The binder covers a face of the Bacteroidales HicB family antitoxin, part of a type II toxin-antitoxin system, where several strands lie beside helices. Aromatic and aliphatic side chains are exposed there, interspersed with acidic ones. The binder is a helical protein of 63 residues that meets this surface mainly with its first and third helices. All structures and binding effects described here are computational predictions, with no experimental measurement behind them.

Target sequence: MDRASKNVHFEGKWEGANKQVEVKLSLIIFEDSGSQVVYCPALDVYGYGVTEKEALDSFKVCLGEFLKYTLNKGTLHSEMAKMGWTIRKKKFTPPLFSKLLKINEDFSDIFNNHNFKKIDQNINIPILA

Starting binder sequence: MSEEEKYNELAKRGEKIVSLMFKGEITEEVIEEAKEVLKELEKEEKFIYIRYLARVIKYFIEQ

Here is the predicted structure of the unmutated complex.
Amino acid sequence: MDRASKNVHFEGKWEGANKQVEVKLSLIIFEDSGSQVVYCPALDVYGYGVTEKEALDSFKVCLGEFLKYTLNKGTLHSEMAKMGWTIRKKKFTPPLFSKLLKINEDFSDIFNNHNFKKIDQNINIPILA
Amino acid sequence: MSEEEKYNELAKRGEKIVSLMFKGEITEEVIEEAKEVLKELEKEEKFIYIRYLARVIKYFIEQ
């Protein structure tokens, strides 16, 4: 079992009632002052490390903490809507890159002013049943 | 201390605070440290990760 995958999927699992939606999202990897930064524009979550692997591991932990926090507060869907997601029933549609570039100044800064690598990652987003 | 070393030290302090805040472990000690760290983060906002940490910490302090 991959430790990074465990963090993305929550610690533990929801007994009986909860489901997850799997979404493929782009991650942006770039260098910041000699260190590696991993960013998911669709969820506005960052990770950081001295190496790319450490930054990706950091990102997975931070994503898990963000998802757990917003799910427990009941704000997950409203936060995603602010980020440009369309959520109807069980259909989760992430914002387009072009929309993110217009509404997210930090993403626009990375896109226009940094050398970056883009990878795609399957991310499981929990649904409160 | 080099600029890179200062960046890494500041990023680690900020990341620790953010993690505690997301976990709901917000003691008076954490709030005091967060206010001190925020002042230092705001001096280095040319770095994108530093701006992110500052934004999150500010959100929690203003709760």

Each mutant is made from, and compared with, the best design so far, called the reference. The starting binder is the first reference.

## Mutant N8R

In the binder's first helix, N8 hydrogen-bonds to S35 and Y48 of the target. Its mutation to arginine is predicted to be damaging. R8 lies against target Y48 and V50 but makes neither hydrogen bond, and the backbone bond from binder Y49 to target D32 also disappears. The short amide probably fits these nearby polar groups better than a long, charged chain.

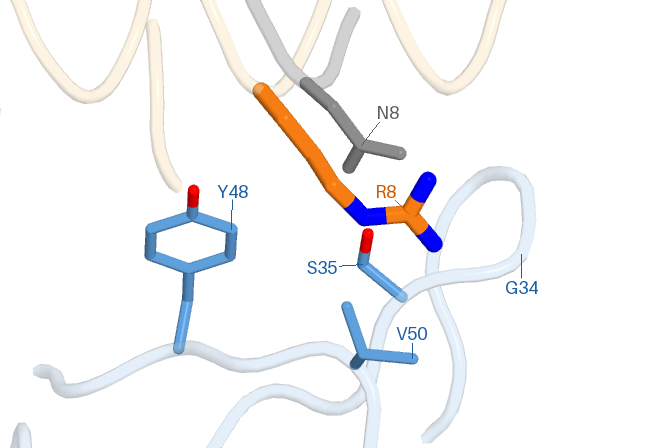
N8R is shown with the old side chain in gray, the new one in orange, and target G34, S35, Y48 and V50 in blue. The close-ups each come from a single predicted structure, whose polar contacts are dashed; some don't hold up in repeat predictions, and the text doesn't count them.

## Mutant Y52V

Binder Y52, in the third helix, rests on target Y46. With valine here, the prediction is severely damaging, and no reliable bound arrangement emerges. Valine is probably too short to replace the packing of one ring against another.

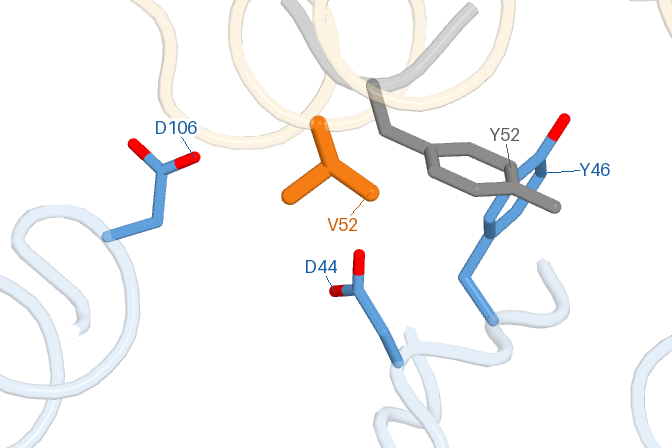
Y52V is shown with target D44, Y46 and D106.

## Mutant E3S

Near the binder's amino terminus, E3 only grazes target S33. E3S is predicted to be damaging. Serine makes the same marginal contact, while binder Y49 loses its packing against target V37. The local contacts do not explain this result.

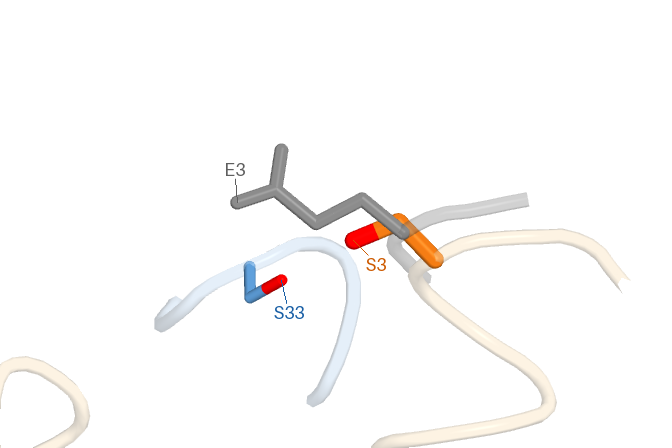
E3S is shown beside target S33.

## Mutant Y52W

This mutation puts tryptophan in place of the binder tyrosine that lies on target Y46. The change is predicted to be advantageous, and the mutant becomes the reference. W52 keeps the Y46 contact, reaches target C62 and forms a hydrogen bond to the backbone of target D44. The indole seems well suited to this site because it combines a broad nonpolar face with an NH donor.

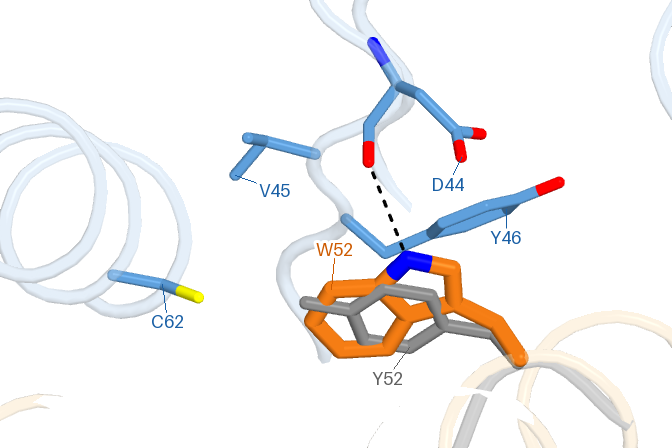
Y52W is shown among target D44, V45, Y46 and C62.

## Mutant Y49E

Binder Y49 sits in the third helix, over V37, Y46 and Y48 on the target's strands. Glutamate here is predicted to be highly damaging, leaving the complex without a dependable model. The likely cause is that a carboxylate, which is costly to remove from water, replaces a ring on a largely nonpolar patch.

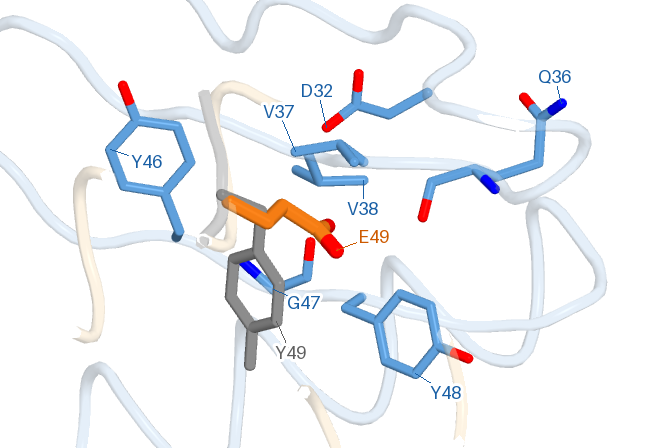
Y49E, laid onto the reference pose, is shown with target residues including D32, V37, Y46 and Y48.

## Mutant F22I

From the binder's first helix, F22 presses against E65, F66 and Y69 on a target helix. The prediction for isoleucine is strongly damaging, and the binder can no longer be placed with confidence. Isoleucine is also hydrophobic, so the loss probably reflects its shorter reach and branched shape.

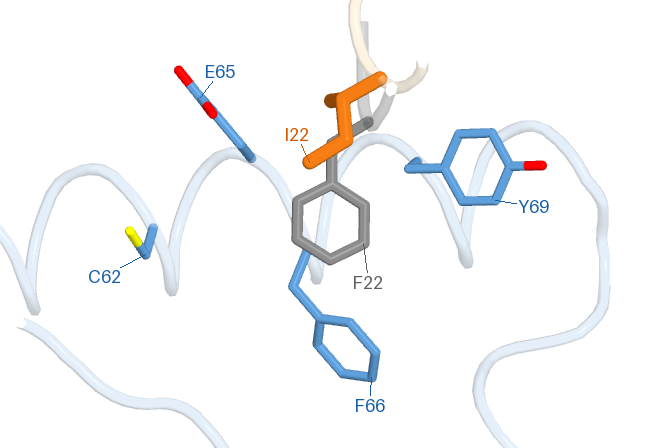
F22I is shown with target C62, E65, F66 and Y69.

## Mutant F60Y

Late in the binder's third helix, F60 contacts target Y69. Adding a hydroxyl to make tyrosine is predicted to be very damaging. Y60 still touches Y69, but binder F22 loses that residue, and binder W52 loses target C62. The hydroxyl may be hard to accommodate, shifting the neighboring rings out of place.

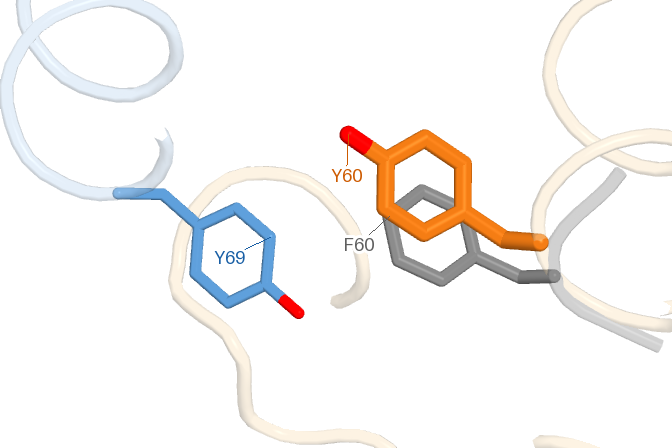
F60Y is shown next to target Y69.

## Mutant F22V

Valine now replaces the binder phenylalanine that spans target E65, F66 and Y69. This mutation is predicted to be severely damaging. V22 retains E65 and Y69 but misses F66, and farther along the interface binder N8 loses its hydrogen bond to target S35. Together with F22I, this suggests that a branched aliphatic group cannot fill the space a flat ring occupies.

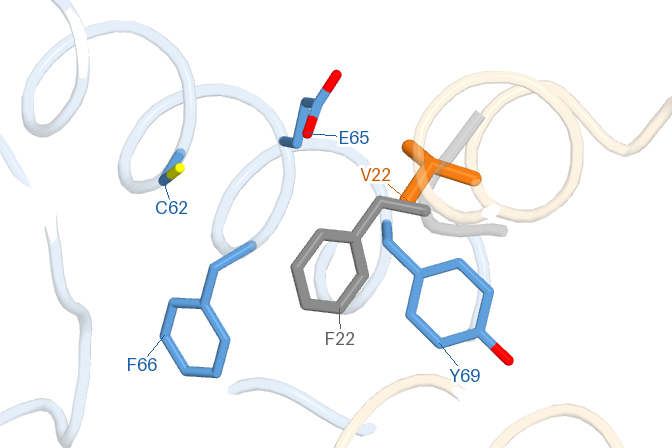
F22V is shown with target C62, E65, F66 and Y69.

## Mutant W52F

In the reference, binder W52 packs against target Y46 and C62 and bonds to the backbone of D44. Phenylalanine is predicted to be highly damaging, with no trustworthy pose for the complex. Aromatic character alone is evidently insufficient. Tryptophan and tyrosine both extend farther and carry a polar group, and either feature may matter, although only tryptophan shows the hydrogen bond.

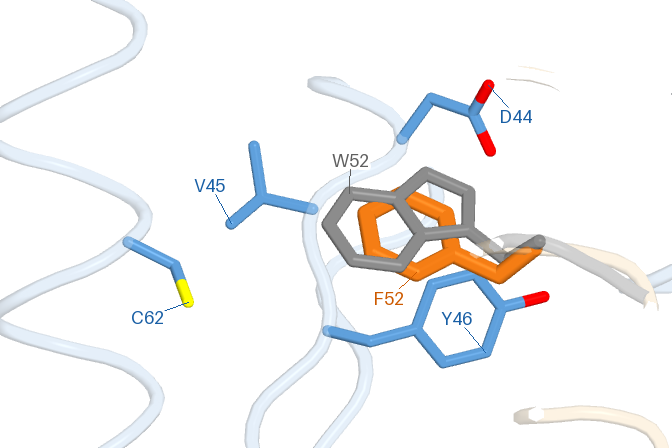
W52F is shown among target D44, V45, Y46 and C62.

## Mutant K23R

Binder K23, in the first helix, makes only glancing contact with target E65. Arginine is predicted to be advantageous, so K23R joins Y52W in the reference. R23 lies along E65 and forms a salt bridge with it. Since the charge is unchanged, the gain probably comes from the reach of arginine and the fit of its flat guanidinium group to a carboxylate.

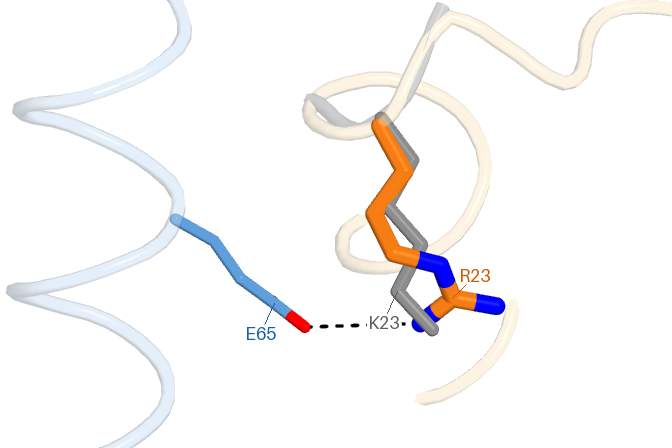
K23R is shown beside target E65.

## Mutant F47I

In the loop before the binder's third helix, F47 leans on target D32 and S33. A strongly damaging effect is predicted for isoleucine. I47 scarcely reaches either residue, and binder Y7 loses its hydrogen bond to target D32 and its packing against D32 and Y48. The phenyl ring may both cover this edge of the site and hold Y7 in position.

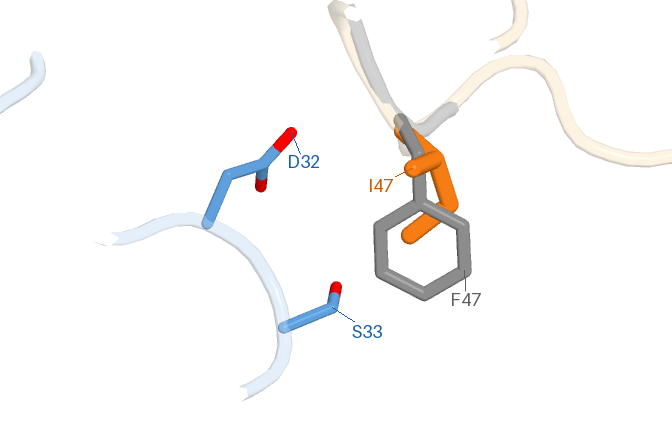
F47I is shown with target D32 and S33.

## Mutant K12F

K12 of the binder's first helix just brushes target Y48. Phenylalanine is predicted to be tolerated, with no clear gain, and the reference stays as it is. F12 finds no lasting contact with the target, which suggests that this position lies outside the useful packing surface.

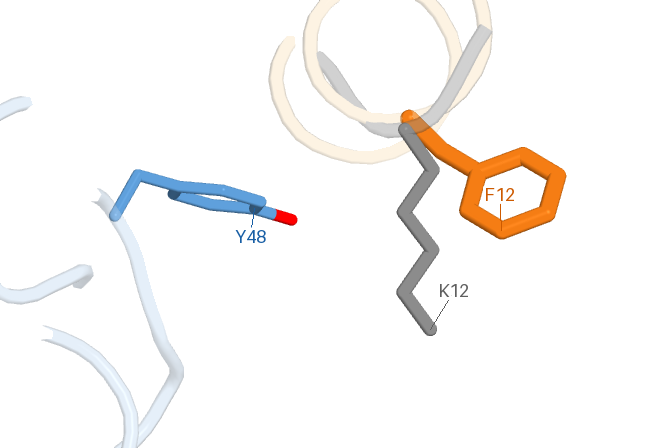
K12F is shown near target Y48.

## Mutant M21W

Binder M21, also in the first helix, has little contact with the target beyond a light touch on Y69. The prediction for tryptophan is neutral, and the mutation is not kept. W21 is just as distant a partner for Y69, so its extra bulk apparently adds nothing to the interface.

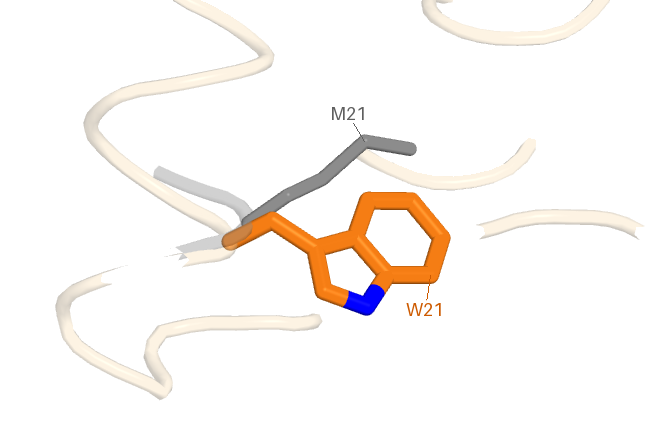
M21W is shown with no target residue close enough to be drawn.

## Mutant I48P

At the start of the binder's third helix, I48 contacts target F30, Y46, D106, D109, I110 and H114, and its backbone hydrogen-bonds to target D32. Proline is predicted to be advantageous and is carried forward into the reference.

P48 keeps F30, Y46, I110 and H114 but gives up the aspartates, including the backbone bond. Hydrogen bonds from binder Y7 to target D32 and from binder N8 to target S35 also go, so added contacts do not readily account for the gain. Proline is often favorable in the first turn of a helix, and it may stiffen the backbone while preserving the nonpolar packing.

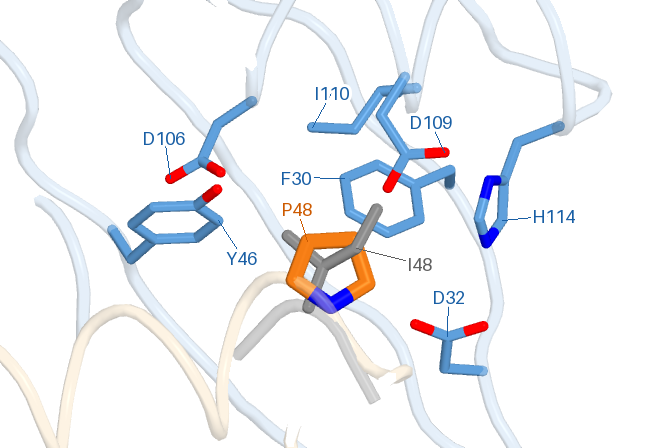
I48P is shown with target F30, D32, Y46, D106, D109, I110 and H114.

## Mutant A11Y

The methyl group of binder A11, in the first helix, sits against target Y48. Enlarging it to tyrosine is predicted to be damaging. Y11 touches target S35 as well as Y48, but binder Y7 loses its packing on D32, S35 and Y48 of the target. The new ring appears to compete for space that Y7 already fills.

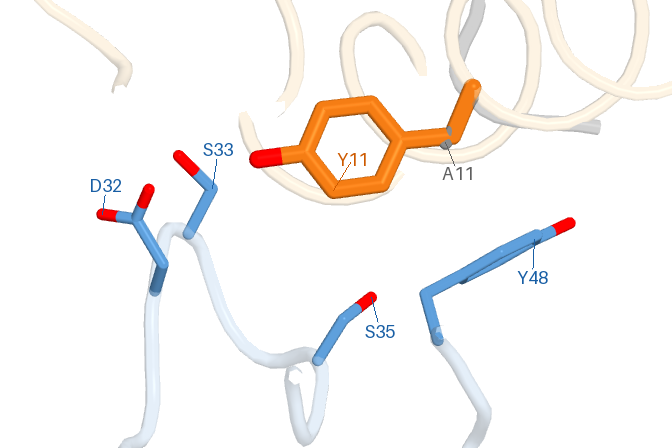
A11Y is shown with target D32, S33, S35 and Y48.

## Mutant Y7E

One helical turn earlier, binder Y7 spreads across target D32, S33, S35 and Y48. For glutamate, the predicted effect is very damaging. E7 touches only S33, to which it hydrogen-bonds, and binder P48 loses target H114. The new bond probably cannot repay the loss of the ring, especially with a negative charge now close to D32.

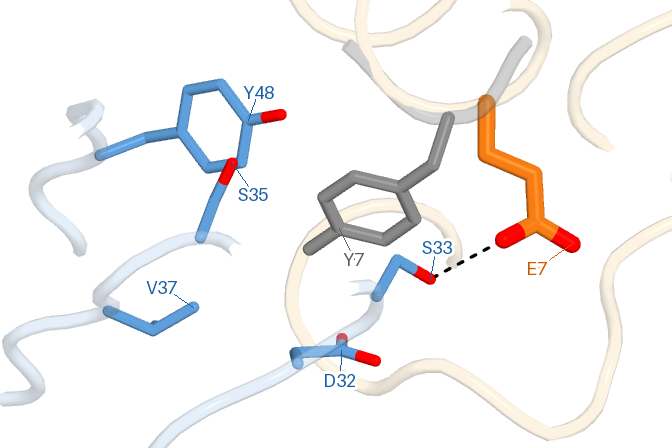
Y7E is shown with target D32, S33, S35, V37 and Y48.

## Mutant F22Y

In the current reference, binder F22 contacts target C62, E65, F66 and Y69. Tyrosine is predicted to be tolerated but no better, so phenylalanine stays. Y22 keeps these contacts except C62, while binder Y59 and Q63 pick up interactions with target Y69. The contrast with isoleucine and valine points to the aromatic ring as the important feature.

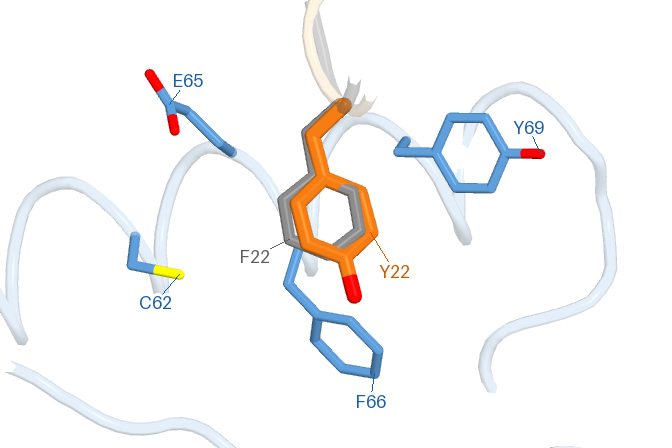
F22Y is shown with target C62, E65, F66 and Y69.

## The resulting design

The best design combines Y52W, K23R and I48P. It is predicted to bind far better than the starting binder, and its interface is modelled with confidence.

Final binder sequence: MSEEEKYNELAKRGEKIVSLMFRGEITEEVIEEAKEVLKELEKEEKFPYIRWLARVIKYFIEQ

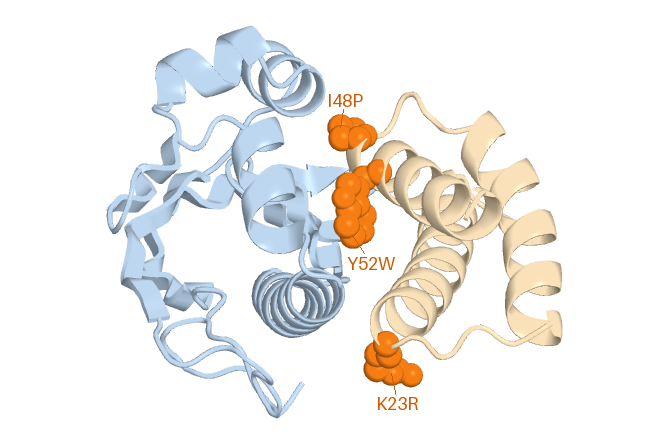
The final complex is shown with the target in pale blue, the binder in pale orange, and the side chains that differ from the start as orange spheres.

The predictions favor a binder that covers this target with well-fitted aromatic rings. On the target's strands, Y46 and its neighbors are best served by tryptophan at binder position 52, which also bonds to the D44 backbone, along with tyrosine at 49 and proline at 48. The edge around target D32 and S33 suits binder Y7 and F47, with a small residue at 11 and asparagine at 8 facing target Y48. The target helix bearing F66 and Y69 favors phenylalanine or tyrosine at binder position 22 and phenylalanine at 60.

Around this core, the models pair acidic target residues with arginine: binder R23 with E65, and binder R51 and R55 with the group of D44, D106 and D109. Of these, only position 23 is tested by mutation. The predictions argue against exchanging interface rings for branched or acidic side chains, crowding position 11, and assuming that phenylalanine and tyrosine are always interchangeable. Extra aromatic bulk at positions 12 and 21 brings no predicted benefit.